Mutating an antibody against a YCII-related protein

The antibody covered one face of a helical stretch, plus nearby loop and strand residues, on a YCII-related domain-containing protein from a Nitrososphaeria archaeon. All structures and outcomes were computed, and none was tested by experiment.

Target sequence: MGMEQHYYVVILEPVGDQSEAAKHRAEHLAYLEEQKRRGKLLLGGRFTDGSGGMYILLVSDRTEAEEIANKDPYCRLGFRAPKIKEWERTF

Starting antibody Fv: VH: EVQLEESGPELVRPGTSVKISCKASGYTSDTLKIGWVKQRPGHGFEWIGDIYVQYGSATNNEKFRGKAILTADTSSSTAYMQLSSLTSEDSAVYFCARRNLIILGFDYWGQGTSVTVSS VL: DIVLTQAAFSNPVTLGASASISCRSSKSLVANNGVNNLYWYLQKPGQSPQLLIYQASNRASGAPDRFSGSGSGTDFTLRISRVEAEDVGVYYCAQNTERPDTFGGGTKLEIK

Structure prediction before any mutation:
């Protein structure tokens, strides 16, 4: 088991027309809820200006963060492109 | 602040169906998730399933597949549960409750709907 | 399914004394971030349940500060300091670590 975990900010940037993405929002939310039940997703939400959303992961390394982000239905189906940055929590 | 109002008590015959409602008010989130829970004396609480009201998307306990159907009406912020092929084992109090999406627990509960199945 | 086990009754307590209610899980409830997805609900006579404790140890909004939760993994305790008459009811633990959500059988708090 890994003893050290790291924070990753995942920004989901829209790719192309988002009208089809709306049909998959329930699947996206269910995926994120599962990651939250497992303690790998800490916070998630949408930007109020409609420019996409983000979530914060707590996982072992960047590879795991990428796997989680790429399995997100929004990313797997090509509606969002994940931008992933490791983040050091100060507060 | 959040309130959940369930429909009134039901006295029904075996083999029939019943549909109960849960109307939400006083919430501020654009996403509302309502769970349904069955309570019988001596059997405690059983989780039936959850539904995202805005999307009509439900997750059901497999134990209740074929028994309970969860639906929703987004415009009225109302969740519904239909119980089919009623038997005496379906006599219970049925609660709806809001699943808080941050803590994942049920933080607001309806008053409960008593369903009595009698011949 | 994860089974949560509670004794059906607490020992009767006098007003102002402390009470403890235990919940044992058939499987660890600890998540990747160290949080235990274990919840305590109180159902007072004739009322709907109310959330008292979330994630094992955090008091819900409106829960009196005499309620506290502790434990990790498979063993959890709800403690009530200075029991009051309004604390009478049945206390349920619940988990949502794995589907389906499950509840303990409930522990009735009695005041003598």
């Amino acid at each position: 088991m890994g003893m050290e975990q790291h924070y990753y900010v995942v920004i989901l940037e829209p790719v192309g027309d988002q009208s089809e993405a709306a049909k998959h929002r329930a699947e996206h939310l269910a995926y994120l809820e599962e990651q939250k039940r497992r303690g790998k997703l800490l916070l998630g939400g949408r930007f109020t200006d409609g420019s996409g959303g983000m979530y914060i992961l707590l996982v072992s390394d960047r590879t795991e963060a990428e796997e989680i982000a790429n399995k997100d239905p929004y990313c797997r189906l090509g509606f969002r492109a994940p931008k992933i940055k490791e983040w050091e929590r100060t507060f | 602040e959040v309130q959940l109002e369930e429909s009134g008590p039901e006295l029904v015959r075996p083999g029939t169906s019943v549909k109960i409602s849960c109307k939400a008010s006083g919430y501020t989130s654009d996403t509302l998730k309502i769970g349904w829970v069955k309570q019988r004396p001596g059997h405690g609480f059983e989780w039936i399933g959850d539904i995202y009201v805005q999307y009509g998307s439900a997750t059901n306990n497999e134990k209740f597949r074929g028994k309970a159907i969860l639906t929703a009406d987004t415009s009225s912020s109302t969740a519904y549960m239909q119980l089919s092929s009623l038997t005496s084992e379906d006599s219970a109090v049925y609660f709806c409750a809001r699943r808080n999406l941050i803590i994942l627990g049920f933080d607001y509960w309806g008053q409960g709907t008593s369903v009595t199945v009698s011949s | 399914d994860i089974v949560l086990t509670q004794a059906a009754f607490s020992n009767p307590v006098t007003l102002g004394a402390s009470a403890s209610i235990s919940c044992r899980s058939s499987k660890s409830l600890v998540a990747n971030n160290g949080v235990n997805n274990l919840y305590w609900y109180l159902q007072k006579p004739g009322q709907s349940p109310q959330l008292l404790i979330y994630q094992a140890s955090n008091r819900a909004s409106g829960a009196p500060d005499r309620f506290s939760g502790s434990g990790s993994g498979t063993d959890f305790t709800l403690r009530i300091s200075r029991v009051e008459a309004e604390d009478v009811g049945v206390y349920y633990c619940a988990q949502n670590t794995e589907r389906p959500d499950t509840f303990g059988g409930g522990t009735k708090l009695e005041i003598k």

Residues were numbered sequentially along each chain. Each design was built from, and compared with, the current lead, initially the starting antibody.

Design 1. Two mutations were made: Y to S at heavy-chain position 52 and N to G at light-chain position 32. The predicted outcome was a large decline in binding. In CDR-H2, Y52 had rested on target L29 and hydrogen-bonded to E33. In CDR-L1, N32 had hydrogen-bonded to target Q5, R38, G39 and L58. No reliable binding geometry emerged, and either truncation could have been responsible.

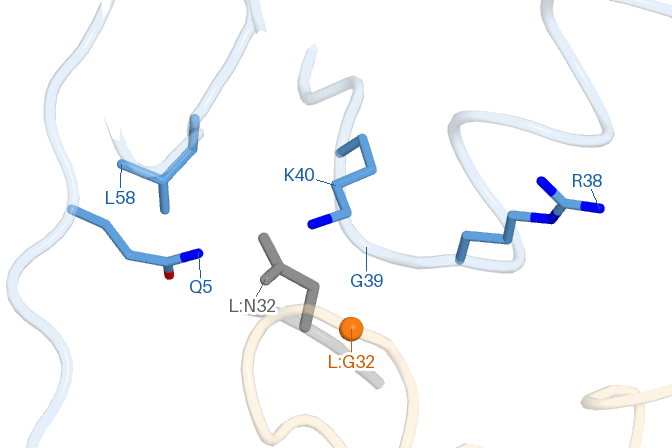
Light-chain N to G at position 32, with the old side chain gray, the new one orange, and target Q5, R38, G39, K40 and L58 blue. Dashes in these pictures mark polar contacts in a single prediction; the text counts only contacts that most of the models share.

Design 2. N to M at light-chain position 37 was predicted to reduce affinity sharply. The CDR-L1 asparagine had hydrogen-bonded to the backbone of target R37. Methionine has no comparable donor, which may explain why the complex could not be modelled with confidence.

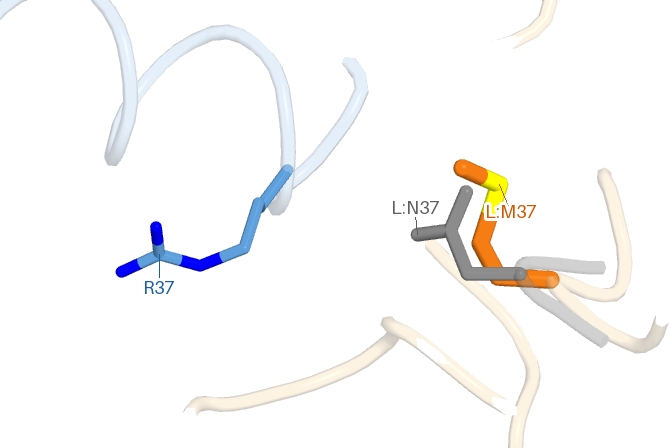
Light-chain N to M at position 37, with target R37.

Design 3. With Y to R at heavy-chain position 52 and N to D at light-chain position 32, predicted binding fell steeply. The antibody found no convincing placement. Arginine removed the ring beside target L29, while aspartate put a negative charge near target backbone carbonyls; either may have been costly.

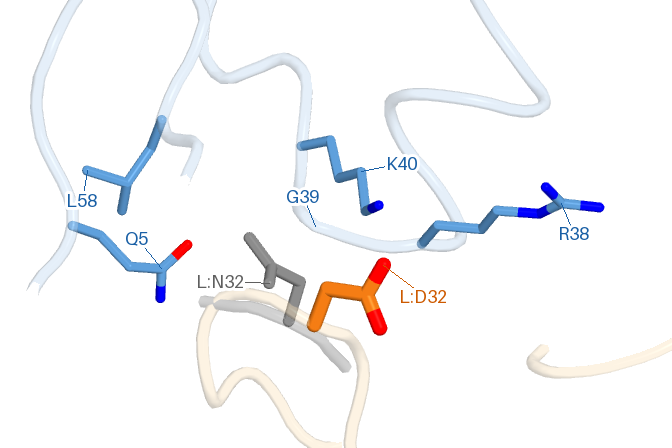
Light-chain N to D at position 32, laid onto the earlier pose, with target Q5, R38, G39, K40 and L58.

Design 4. Light-chain CDR-L3 received N to F at position 96 and T to S at position 97. The computed outcome was improved binding, and this became the current lead. Position 96 kept its backbone hydrogen bond to target R37, which position 97 still only grazed. Heavy-chain S57 gained contact with target A26, but three polar heavy-chain contacts disappeared. The contacts did not explain the improvement.

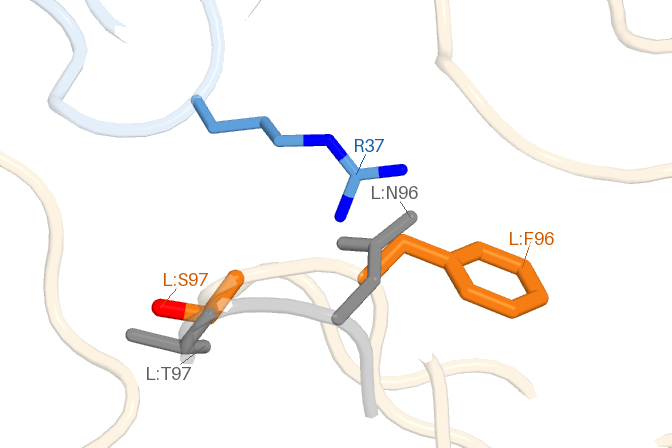
Light-chain N to F at position 96 and T to S at position 97, with target R37.

Design 5. Y to S at heavy-chain position 55, with A to V at light-chain position 31, was predicted to lower affinity. The CDR-H2 tyrosine had lain against target R25, L29 and R46, whereas serine merely brushed A26. Valine extended its contact from target R38 to G39, but light-chain N37 lost its hydrogen bond. The lost packing may have outweighed polar contacts gained elsewhere.

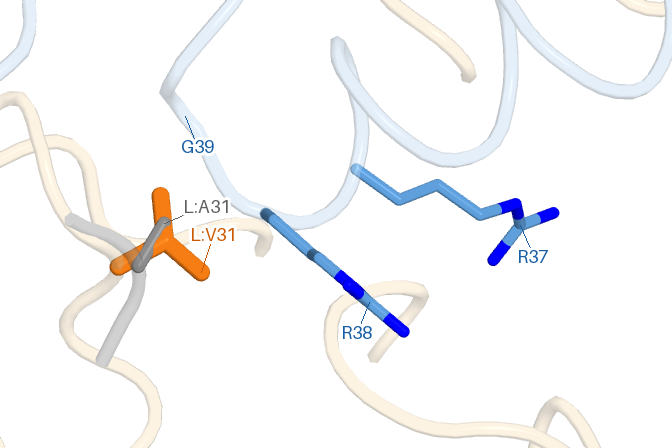
Light-chain A to V at position 31, with target R37, R38 and G39.

Design 6. With Y to R at heavy-chain position 52 alone, modelled binding dropped markedly. Arginine formed a salt bridge with target E33 but gave up the packing on L29. An exposed ion pair was apparently a poor substitute for a ring covering leucine.

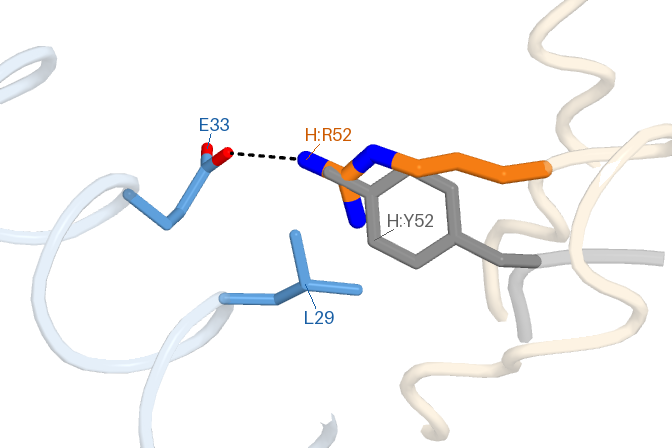
Heavy-chain Y to R at position 52, with target L29 and E33.

Design 7. The mutation was N to S at light-chain position 32. Predicted binding improved, giving a new lead. Serine retained the backbone hydrogen bonds to target Q5 and R38. It lost asparagine's side-chain bonds to Q5 and L58, but its hydroxyl reached the backbone of R38 and G39. A short, neutral donor seemed to fit this turn.

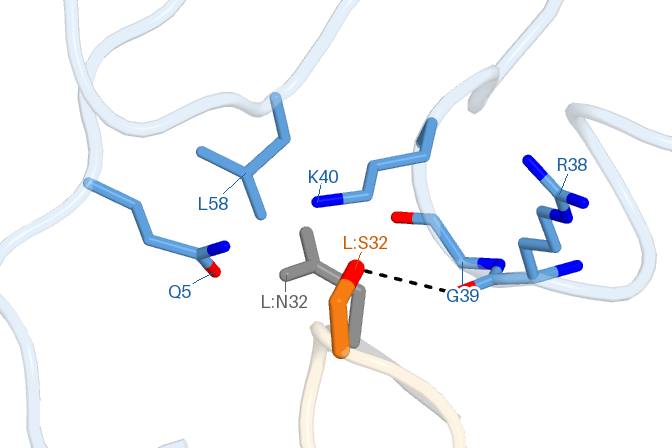
Light-chain N to S at position 32, with target Q5, R38, G39, K40 and L58.

Design 8. I to V at position 102 and L to N at position 104, both in heavy-chain CDR-H3, were predicted to weaken affinity greatly. Position 102 made only glancing contact before and after. L104, however, had packed against target K36 and R37, whose long side chains offer nonpolar surface. Asparagine scarcely reached the target, making it the likelier cause.

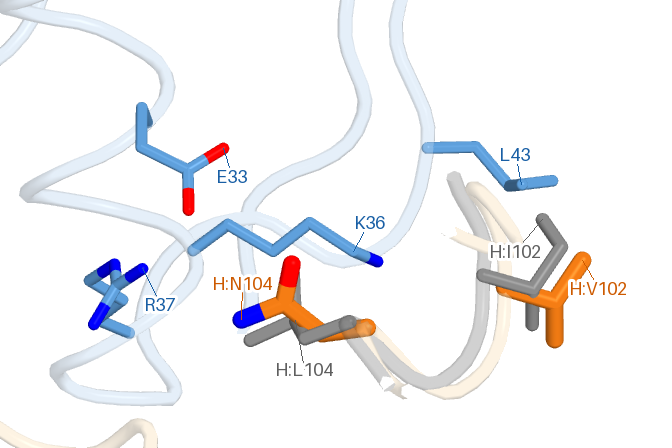
Heavy-chain I to V at position 102 and L to N at position 104, with target E33, K36, R37 and L43.

Design 9. With N to W at light-chain position 33 and F to W at light-chain position 96, computed binding fell substantially. N33 had touched target G39; tryptophan instead spread over E4, Q5 and L58 to S60. W96 kept the backbone bond to target R37, while light-chain S32 lost its bond to Q5. The added bulk may have displaced the loop.

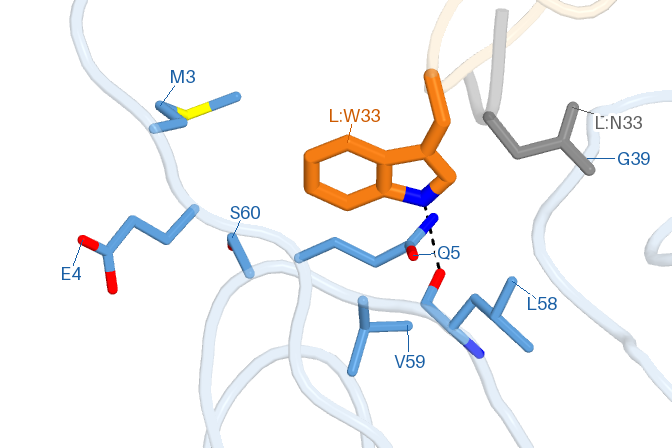
Light-chain N to W at position 33, with target M3, E4, Q5, G39, L58, V59 and S60.

Design 10. The light chain received S to N at position 32 and R to K at position 99. The predicted outcome was a decline in binding. In CDR-L3, lysine preserved arginine's salt bridge to target E33 and its packing on R37. Asparagine lost serine's side-chain bonds to the backbone of target R38 and G39, so this reversal of design 7 probably contributed.

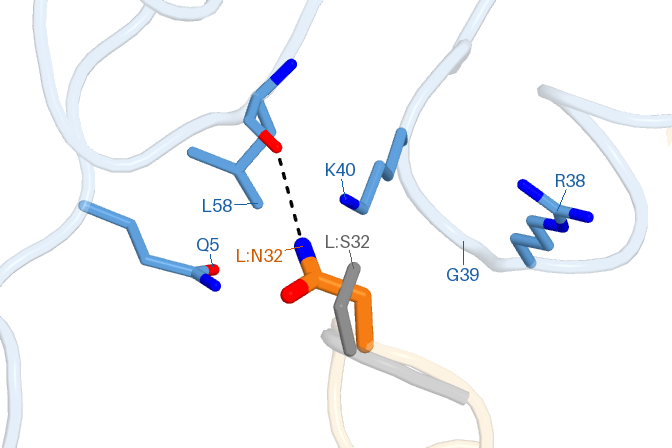
Light-chain S to N at position 32, with target Q5, R38, G39, K40 and L58.

Design 11. D to N at light-chain position 101 was predicted to cut affinity severely. The CDR-L3 aspartate had formed a salt bridge with target R37. Asparagine is similar in shape but neutral, and it yielded no dependable model of the complex, suggesting that the charge itself mattered.

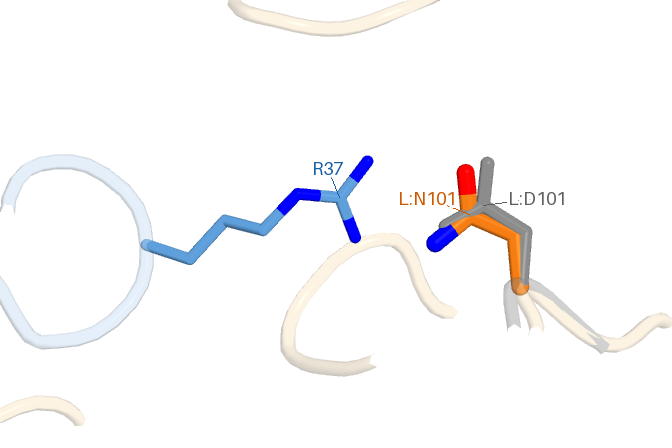
Light-chain D to N at position 101, laid onto the earlier pose, with target R37.

Design 12. With Q to S at heavy-chain position 54, predicted binding rose, and the design became the current lead. Neither CDR-H2 residue touched the target consistently. However, heavy-chain D30 in CDR-H1 gained salt bridges to target R25 and R46, while heavy-chain Y55 and S57 each lost a packing contact. The benefit was probably indirect, through repositioned loops.

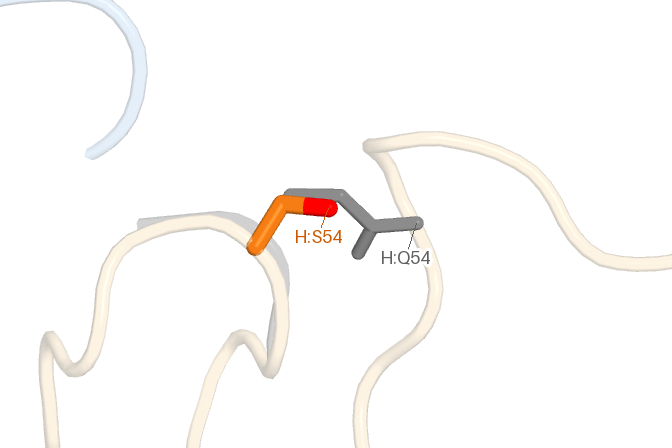
Heavy-chain Q to S at position 54, with the old binder laid onto the new pose and no target residue near enough to draw.

Design 13. The mutation was Y to K at heavy-chain position 55. The modelled outcome was a large loss of binding. Tyrosine had hydrogen-bonded to target R25 and packed on R25 and A26. Lysine kept only the R25 packing, and heavy-chain D30 lost both salt bridges. As with serine, the missing ring probably mattered, and a positive charge beside arginines may have added to the cost.

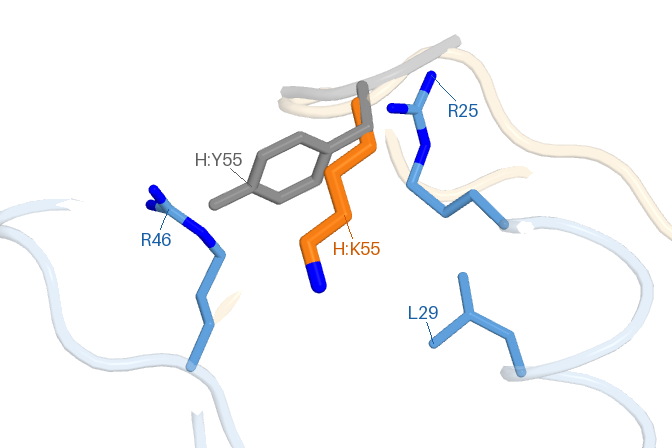
Heavy-chain Y to K at position 55, with the old binder laid onto the new pose, and target R25, L29 and R46.

Design 14. Y to F at position 52 and R to W at position 99, both heavy-chain mutations, were predicted to enhance affinity, and were carried forward. Phenylalanine covered target A30 as well as L29. In CDR-H3, arginine had sat near the like-charged target R37; tryptophan packed on R37 and E33 and hydrogen-bonded to E33. Better packing and reduced repulsion were both plausible, but neither mutation was tested alone.

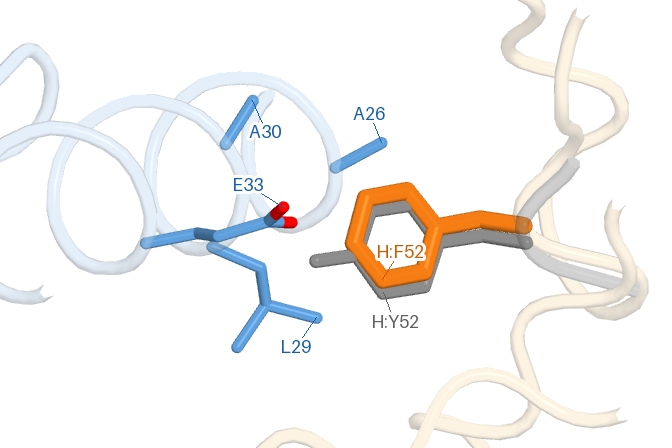
Heavy-chain Y to F at position 52, with target A26, L29, A30 and E33.

Design 15. With W to H at heavy-chain position 99 and L to D at heavy-chain position 104, predicted binding dropped sharply. Histidine hardly reached target E33 and R37. Aspartate exchanged leucine's packing for a salt bridge with target K36, and heavy-chain D30 lost its salt bridges. The new ion pair apparently could not make up for these losses.

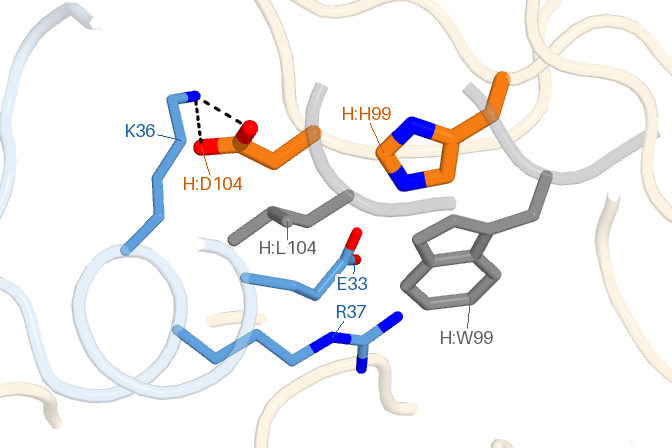
Heavy-chain W to H at position 99 and L to D at position 104, with target E33, K36 and R37.

Design 14 was the best overall, with a confidently modelled interface and far better predicted binding than the start. It combined the mutations of designs 4, 7, 12 and 14.

Final antibody Fv: VH: EVQLEESGPELVRPGTSVKISCKASGYTSDTLKIGWVKQRPGHGFEWIGDIFVSYGSATNNEKFRGKAILTADTSSSTAYMQLSSLTSEDSAVYFCARWNLIILGFDYWGQGTSVTVSS VL: DIVLTQAAFSNPVTLGASASISCRSSKSLVASNGVNNLYWYLQKPGQSPQLLIYQASNRASGAPDRFSGSGSGTDFTLRISRVEAEDVGVYYCAQFSERPDTFGGGTKLEIK

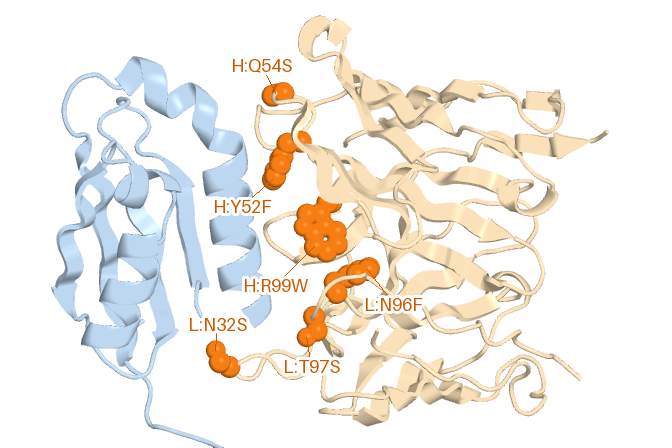
The final complex, with the target pale blue, the antibody pale orange and the mutated side chains as orange spheres.

The predictions favored surrounding target R37 with an acid at light-chain 101, asparagine at light-chain 37, and large hydrophobic side chains at heavy-chain 99 and 104. Further along the helix, they favored aromatic rings at heavy-chain 52 and 55, covering target L29, A30, R25 and A26, with heavy-chain D30 pairing with target R25 and R46. The target turn at R38 and G39 was best matched by a small, neutral hydrogen-bond donor at light-chain 32. The predictions argued against neutralizing light-chain D101, trading nonpolar packing for salt bridges and, less certainly, adding bulk at light-chain 33 or 96 beyond that of the final design.